Student: The target is the ribonuclease P protein component from an Oscillospiraceae bacterium: MKRYISIKENKDFKRLYFRGKSFVDPCFVMYVAKGKKGKTRIGITAGKKIGCAVCRNRAKRLIRAAFSSLANRITPGYDFIFVARIRMLEKKSYTIAEGMEKHLRAAGVWCEIPSD

The starting nanobody, numbered sequentially along its chain, is: QVQLVESGGGLVQPGGSLRLSCAASGRDFSYLTINWVRQPPGKGLEWVSGIHGTSGEKTYADSVEGRFTIIRDNDKKMVYLQMTSLKTEDTAVYYCAKGPPELPLSFLEYEGQGTQVTVSS

Modelled complex:
């Protein structure tokens, strides 16, 4: 069972873009805001500037893999949108995860003791 | 909810300078990503510049880089656009807008009336 839910509604993407905190990484921009109590939700945007559909799907897979590797460390009750940046295509998911952890800590949504 | 109101436009000669202001009302301004967009006469909207809330990272359209500076003052809840070396093609209504500068204009939200900048002899 996944530790997180995919954001599906356009209104949730817009809320995060317009009212969420942004954290800029060389590989992505993370938007974060409070969401439903006890839930962790993630949305991913890979715009046409990333490249073709194959490149956009790879970017999404990299973000999902990185986020999944950290999911047991994330404080519940927050929504995240990740906007892919082209530099991530040359990186592996563990490198993406290292940057992601830095920003999750900066956002104050990181648990030092993992939940299992 | 944050509302944005633009001001500071006017008539200026080519080569001149002008500073636009974007005043915010409401909470949580310091975390928001703010952009300037403009609409030249008879043309569609174009993105000018953006500044991220937490990081302060600034981005600019190629047509204005080196001439325009976006500035954020979280204490005053203001974002400014300092324009220098103005050209006639900079004539437009300027709007400030919320949203991600990394995505197309359709992902931005703007509510104000804008502020008119006219660059002419």
């Amino acid at each position: 069972m996944k530790r997180y839910i995919s954001i599906k509604e356009n209104k949730d993407f817009k809320r995060l873009y317009f009212r969420g905190k942004s954290f800029v990484d060389p590989c992505f921009v993370m938007y974060v805001a409070k969401g439903k109590k006890g839930k962790t939700r993630i949305g991913i945007t890979a715009g046409k500037k990333i490249g073709c559909a194959v490149c956009r799907n790879r970017a999404k897979r990299l973000i999902r893999a990185a986020f999944s590797s950290l999911a047991n460390r994330i404080t519940p009750g927050y929504d995240f949108i990740f906007v892919a940046r082209i530099r991530m295509l040359e990186k592996k998911s563990y490198t993406i995860a290292e940057g992601m952890e830095k920003h999750l800590r900066a956002a104050g949504v990181w648990c030092e003791i993992p939940s299992d | 909810q944050v509302q944005l109101v633009e001001s500071g436009g006017g008539l200026v000669q080519p080569g001149g300078s002008l500073r636009l202001s974007c005043a915010a009302s409401g909470r949580d301004f310091s975390y928001l990503t703010i952009n300037w967009v403009r609409q030249p006469p008879g043309k569609g909207l174009e993105w000018v510049s953006g500044i991220h809330g937490t990081s302060g990272e600034k981005t600019y359209a190629d047509s204005v880089e080196g001439r325009f500076t976006i500035i954020r003052d979280n204490d005053k809840k203001m974002v400014y656009l300092q324009m220098t070396s103005l050209k006639t093609e900079d004539t437009a209504v300027y709007y400030c807008a919320k949203g991600p500068p990394e995505l197309p204009l359709s992902f931005l939200e703007y509510e104000g009336q804008g502020t008119q900048v006219t660059v002419s002899s």

Tutor: Every structure and binding effect we discuss is a computational prediction, not a measurement.

Student: Is the effect on affinity positive, negative or null if the binder takes Tyr31 to Asn, Glu57 to Asp, Pro101 to Gly and Glu102 to Ile?

Tutor: Negative, by prediction. In the parent, Tyr31 rests against target Lys21, Glu57 forms a salt bridge with target Arg85, and Glu102 hydrogen-bonds to the target's own Tyr31. Asp has less reach and Ile cannot make that hydrogen bond, but this design has no reliable bound structure to show which swap matters.

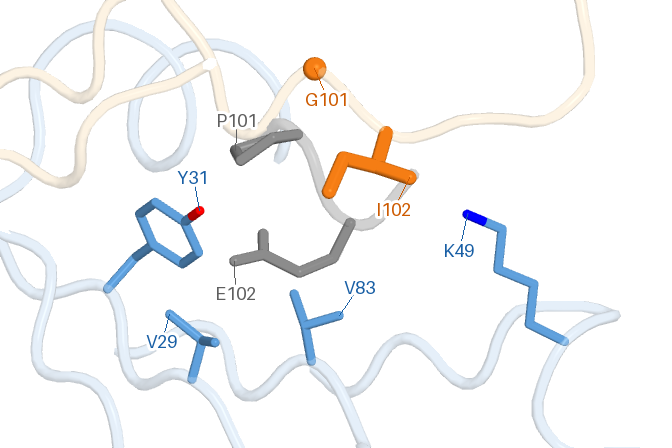
Glu102 to Ile and Pro101 to Gly laid onto the parent's pose, with old side chains gray, new ones orange, and target Val29, Tyr31, Lys49 and Val83 blue. Throughout, dashed lines are the polar contacts of just the one model drawn; the description keeps to bonds found in a majority of the models.

Student: Is Leu103 to Phe likely to gain or lose affinity?

Tutor: It is predicted to lose affinity. Leu103 nestles against target Tyr17, Thr45 and Val83. A rigid ring may fit poorly there, though its placement is uncertain.

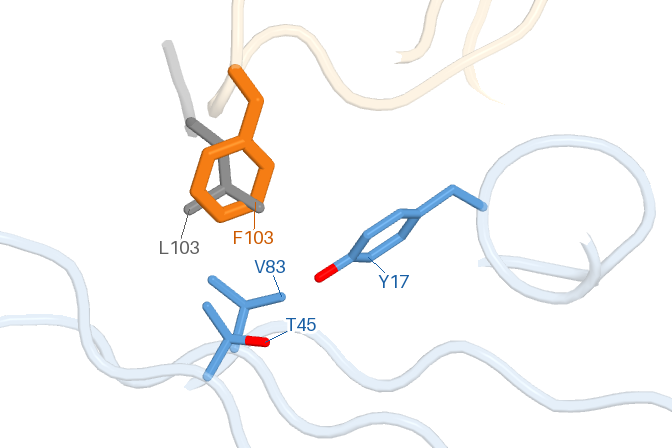
Leu103 to Phe, with target Tyr17, Thr45 and Val83.

Student: Do Thr33 to Ile, His52 to Ser, Thr54 to Leu and Pro101 to Ser make a better or worse binder?

Tutor: A better one, as modelled, and it becomes the parent. The old residues at 33, 52 and 54 all hydrogen-bond to target Ser22. Now Ile33, Ser52 and Leu54 lie against the target strand at Ser22, Val24 and Phe23 respectively, while Ser101 grazes target Lys49.

Some packing elsewhere is lost, but binder Tyr31 gains backbone hydrogen bonds to target Ser22 and contact with Phe23. The group may seat the binder better along this strand, though no single swap can take the credit.

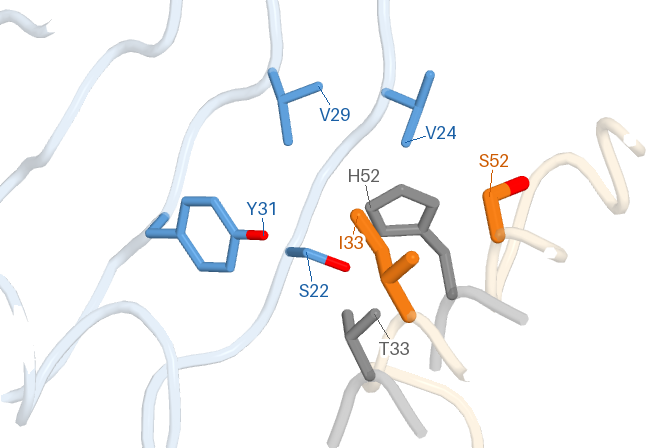
His52 to Ser and Thr33 to Ile, with target Ser22, Val24, Val29 and Tyr31.

Student: Up, down or flat: binding after Leu103 to Tyr?

Tutor: Down, in the prediction. Tyr keeps the contact with target Thr45 but loses Tyr17 and Val83. Together with the Phe result, this suggests that the site suits a branched aliphatic side chain better than an aromatic one.

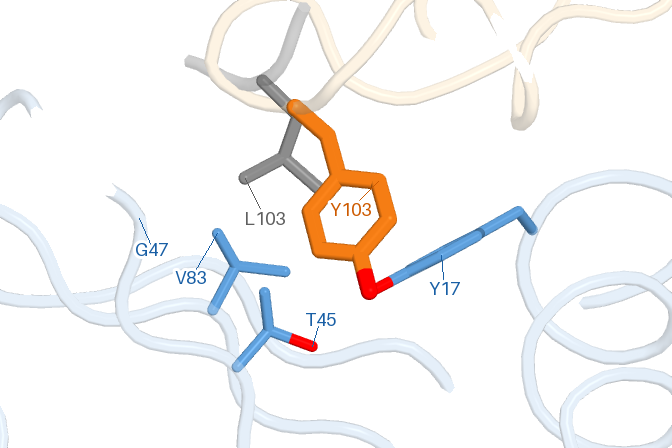
Leu103 to Tyr, with target Tyr17, Thr45, Gly47 and Val83.

Student: What would you expect from Tyr31 to Ala, Leu32 to Phe, Ile33 to Leu and Gly99 to Glu?

Tutor: Expect much weaker binding. Ala removes the ring from a residue that lies against target Lys21 and Phe23, and Glu adds bulk and charge where Gly99 skims target Tyr17 and Tyr31. Either could hurt, but no dependable complex emerges to tell us.

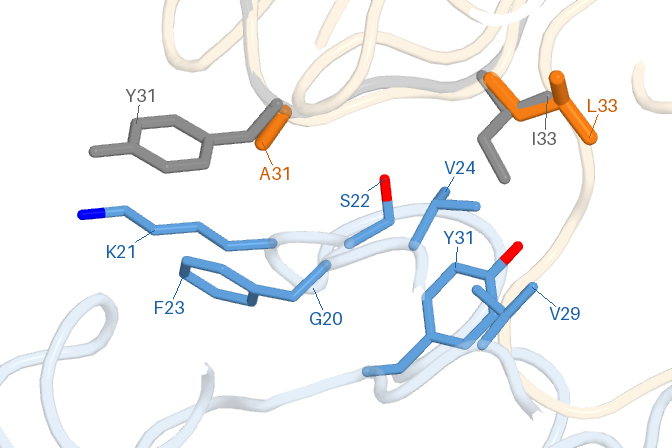
Tyr31 to Ala and Ile33 to Leu laid onto the parent's pose, with target Lys21, Ser22, Phe23 and Val24.

Student: What is the effect on affinity of Pro100 to Lys, Leu103 to Tyr, Phe107 to Leu and Glu109 to Ile?

Tutor: Strongly negative, as computed, with no clear binding position. The parent's Pro100, Leu103 and Phe107 all touch target Tyr17, and Glu109 touches Phe18, so the swaps may disrupt the hold on that helix. Only Tyr103 is already known to fare worse alone.

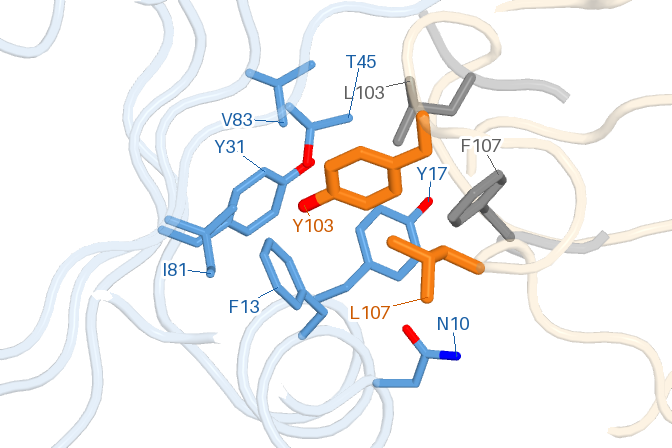
Leu103 to Tyr and Phe107 to Leu, with target Tyr17, Tyr31, Thr45 and Val83.

Student: Does Leu54 to Val gain or lose affinity?

Tutor: It loses predicted affinity. Both residues meet target Phe23, so the contacts alone don't explain it. The longer Leu may cover that ring more fully.

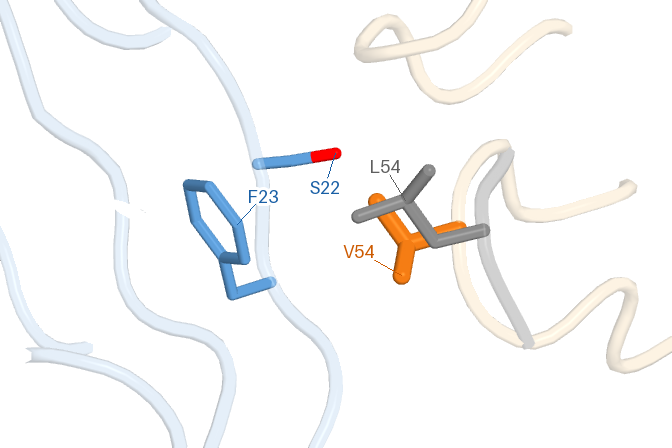
Leu54 to Val, with target Ser22 and Phe23.

Student: Is the binder better or worse with Ser52 to Phe, Gly99 to Pro, Pro100 to Asn and Glu109 to Arg?

Tutor: Far worse, by prediction. In the parent, Ser52 sits against target Val24, and Pro100 against target Tyr17 and Tyr31. Moving a proline could reshape the loop, and Phe needs more room than Ser, but without a trustworthy pose these remain guesses.

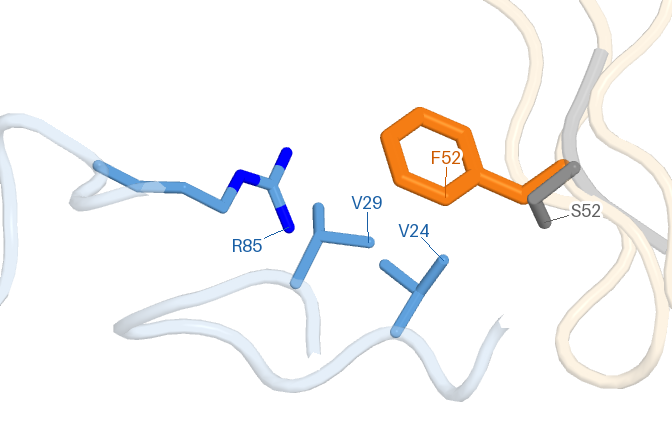
Ser52 to Phe laid onto the parent's pose, with target Val24, Val29 and Arg85.

Student: Up, down or flat after Leu54 to Tyr, Ser55 to Arg, Glu57 to Lys and Ser101 to Pro?

Tutor: Predicted binding is sharply down. Glu57 pairs with target Arg85, so reversing its charge and adding Arg nearby may turn attraction into repulsion. The new contacts are unresolved, and the other swaps may contribute.

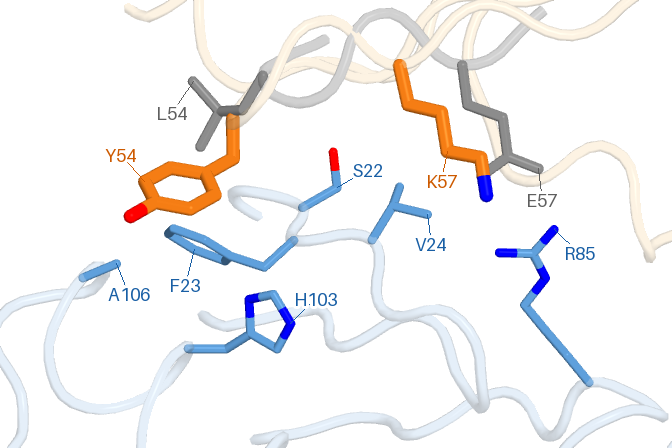
Leu54 to Tyr and Glu57 to Lys, with target Ser22, Phe23, Val24 and Arg85.

Student: What should I expect from Ile33 to Leu, Ser52 to Lys, Pro100 to Leu and Leu103 to Asn?

Tutor: Expect much weaker binding. These positions contact both the target's Ser22 strand and its Tyr17 patch. Polar Asn seems a poor substitute for Leu beside target Tyr17 and Val83, but the design cannot be placed reliably and the cause stays open.

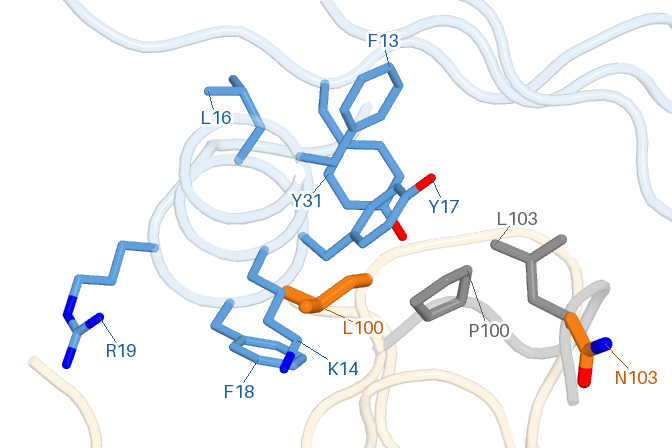
Leu103 to Asn and Pro100 to Leu laid onto the parent's pose, with target Tyr17, Phe18 and Tyr31.

Student: Is Ser55 to Asn positive, negative or null?

Tutor: Roughly null for predicted affinity, so the parent stays. Both small polar residues only brush target Val24. Binder Gln1 loses contact with target Arg19, apparently at little cost.

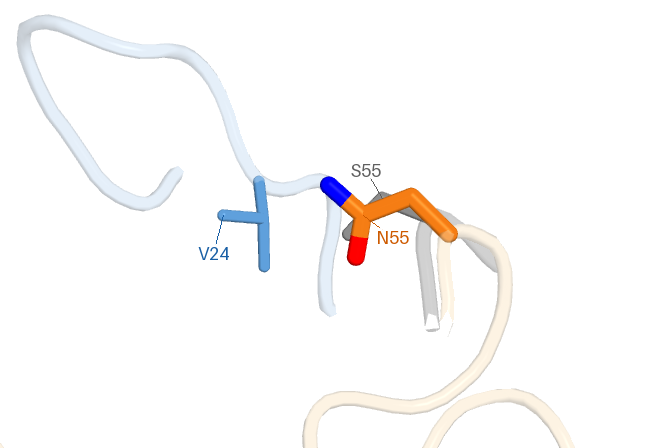
Ser55 to Asn, with target Val24.

Student: Would Leu32 to Ser gain or lose affinity?

Tutor: It is expected to lose affinity. Leu32 lightly touches target Phe18, Gly20 and Ser22, whereas Ser reaches only Ser22. Binder Lys98 gains packing and a hydrogen bond with target Phe18, so the contacts give no clear explanation. Perhaps Leu helps support its own loop.

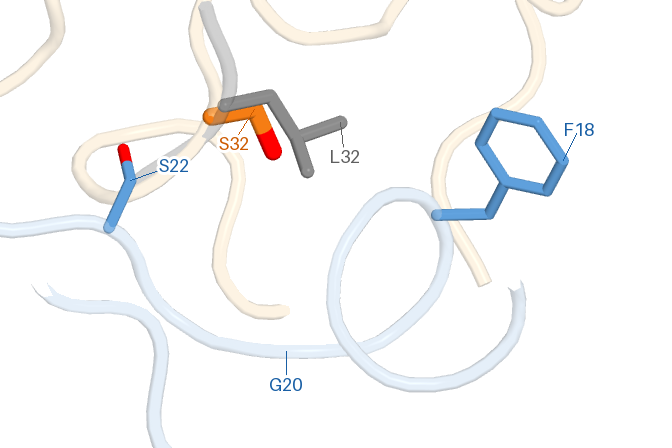
Leu32 to Ser, with target Phe18, Gly20 and Ser22.

Student: Does Leu108 to Tyr make a better or worse binder?

Tutor: Neither; it is modelled as comparable, and Leu stays. Either residue just grazes target Phe18. Binder Lys98 gains contact with that ring while Leu103 loses target Thr45 and Val83, changes that may offset each other.

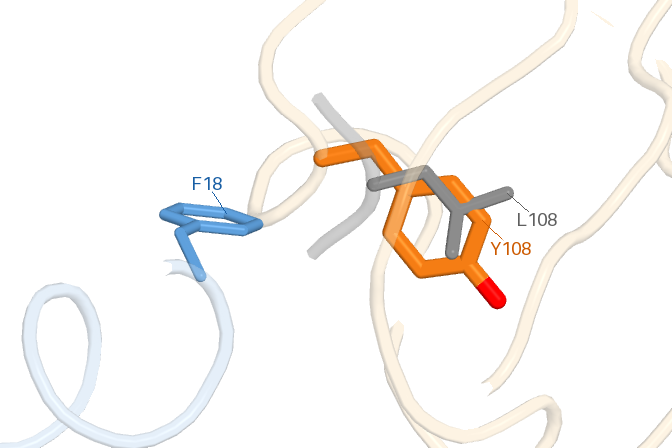
Leu108 to Tyr, with target Phe18.

Student: Up, down or flat: binding after Glu109 to Lys?

Tutor: Up, in the prediction, and this design becomes the parent. Both residues lean on target Phe18, so the contacts don't reveal why. Lys may suit an aromatic face through its longer hydrocarbon stem or its positive charge.

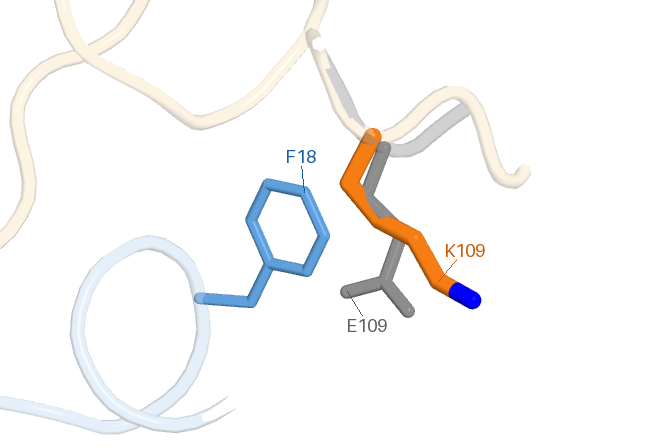
Glu109 to Lys, with target Phe18.

Student: What would you expect from Lys98 to Gly?

Tutor: Expect much weaker binding. Contacts don't account for it: position 98 hardly meets target Phe18 either way, and binder Glu102 even gains contact with target Val83. Lys98 sits at the base of the long CDR3 loop, which flexible Gly may leave poorly supported.

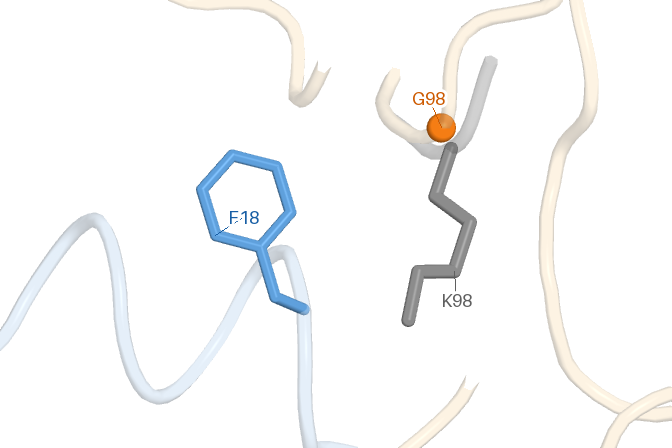
Lys98 to Gly, with target Phe18.

Student: Is Ser52 to Phe on its own positive, negative or null?

Tutor: Negative for computed affinity. Phe keeps target Val24 and also reaches Arg85, but binder Pro100 loses its packing against target Tyr31. The ring may gain its extra contact by disturbing the fit nearby.

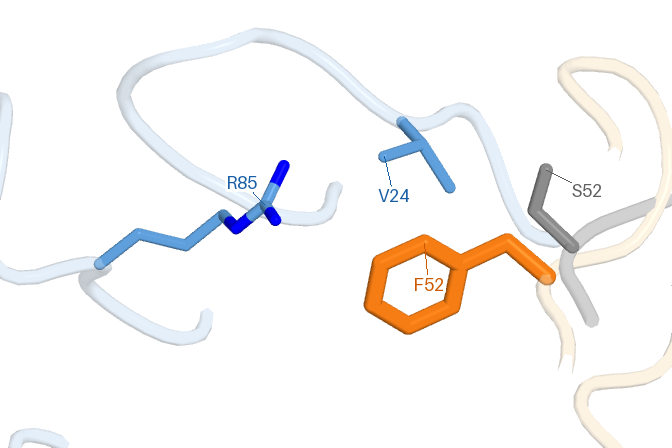
Ser52 to Phe, with target Val24 and Arg85.

Student: Is affinity gained or lost with Arg27 to Tyr, Leu32 to Arg, Phe107 to Arg and Leu108 to Val?

Tutor: Lost, by prediction. Positions 32 and 107 make only glancing contacts in the parent. Now Arg32 hydrogen-bonds to the target backbone at Arg19 and Gly20, and Arg107 bonds to target Asn10 and touches Tyr17. Contacts at 27 and 108 change little, while Ser101 loses its backbone bond to target Lys49. The new bonds may not repay the cost of bringing arginines against a very basic protein.

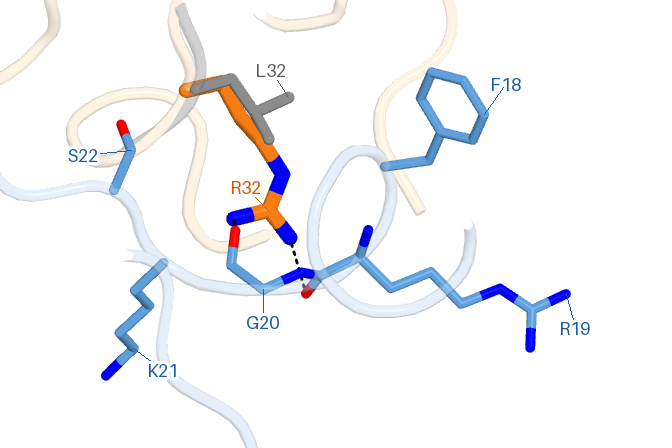
Leu32 to Arg, with target Phe18, Arg19, Gly20, Lys21 and Ser22.

Student: Is the binder better or worse with Leu105 to Pro?

Tutor: Better, as modelled, and it becomes the parent. Neither residue makes lasting contact with the target, but binder Glu102 now rests against target Val83. Proline restricts the backbone and may hold the loop in a useful shape.

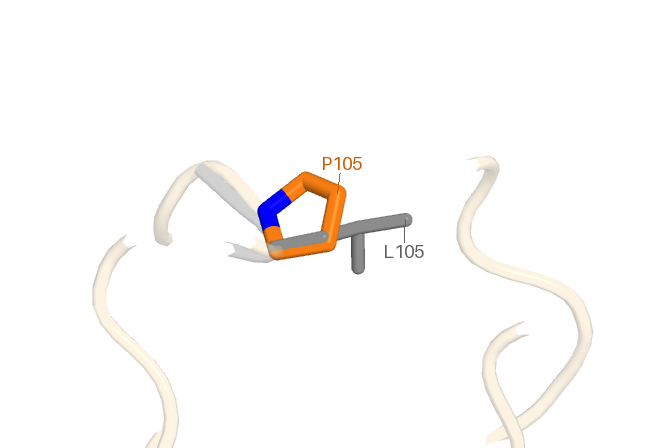
Leu105 to Pro, with no target residue close enough to draw.

Student: Up, down or flat after Tyr31 to Trp, Ile33 to Val, Lys98 to Ile and Phe107 to Leu?

Tutor: Far down, in predicted binding. Trp31 keeps target Lys21 but loses Phe23 and the backbone-to-backbone bond with Ser22. Val33 gives up Ile's close fit against target Ser22 and Val24. Ile98 meets target Phe18 more firmly, while Leu107 still only skims it. A looser hold on the strand is plausible, though no swap is isolated.

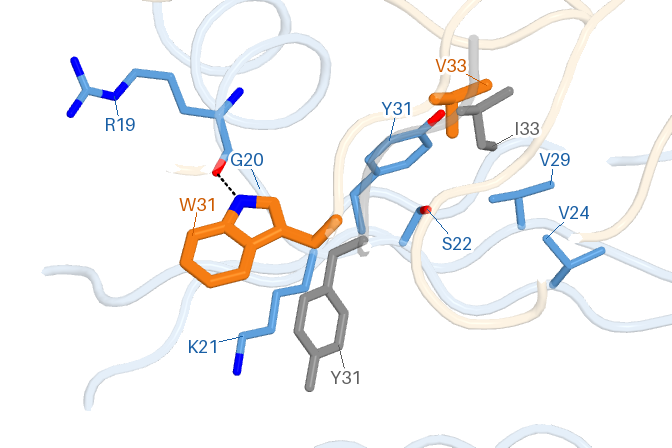
Tyr31 to Trp and Ile33 to Val, with target Lys21, Ser22 and Val24.

Student: Which design is best overall?

Tutor: The one carrying Thr33 to Ile, His52 to Ser, Thr54 to Leu, Pro101 to Ser, Leu105 to Pro and Glu109 to Lys. It is predicted to bind far better than the start, with moderate confidence in its interface.

Its sequence is: QVQLVESGGGLVQPGGSLRLSCAASGRDFSYLIINWVRQPPGKGLEWVSGISGLSGEKTYADSVEGRFTIIRDNDKKMVYLQMTSLKTEDTAVYYCAKGPSELPPSFLKYEGQGTQVTVSS

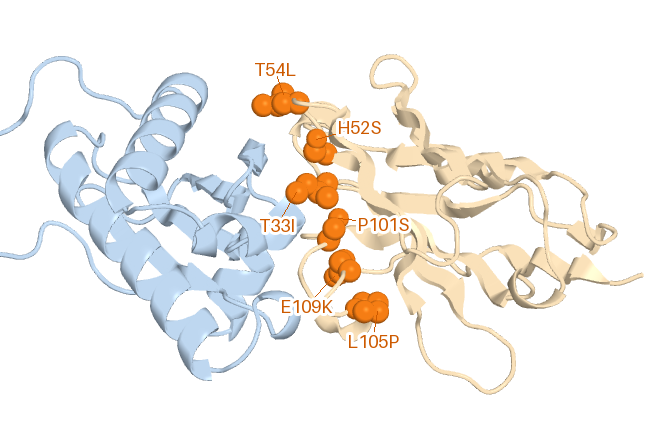
The whole final complex, with the target pale blue, the binder pale orange and side chains that differ from the start as orange spheres.

Student: What does this target want from a binder?

Tutor: Along the target strand from Lys21 to Val24, the predictions favor binder Tyr31 with its backbone hydrogen bonds, hydrophobic Ile33 and Leu54, and a small residue at 52. On the target patch around Tyr17, Thr45 and Val83, they favor compact, nonpolar Pro100 and Leu103. In the best design, acidic Glu57 and Glu102 pair with target Arg85, the backbone of Ser101 bonds to target Lys49, and Lys109 lies against target Phe18.

They also favor binder Leu32, Lys98 and Pro105, which make little or no target contact and may shape the loops. They argue against Phe or Tyr at 103, Phe at 52, shortening Leu32 or Leu54, and especially Gly at 98.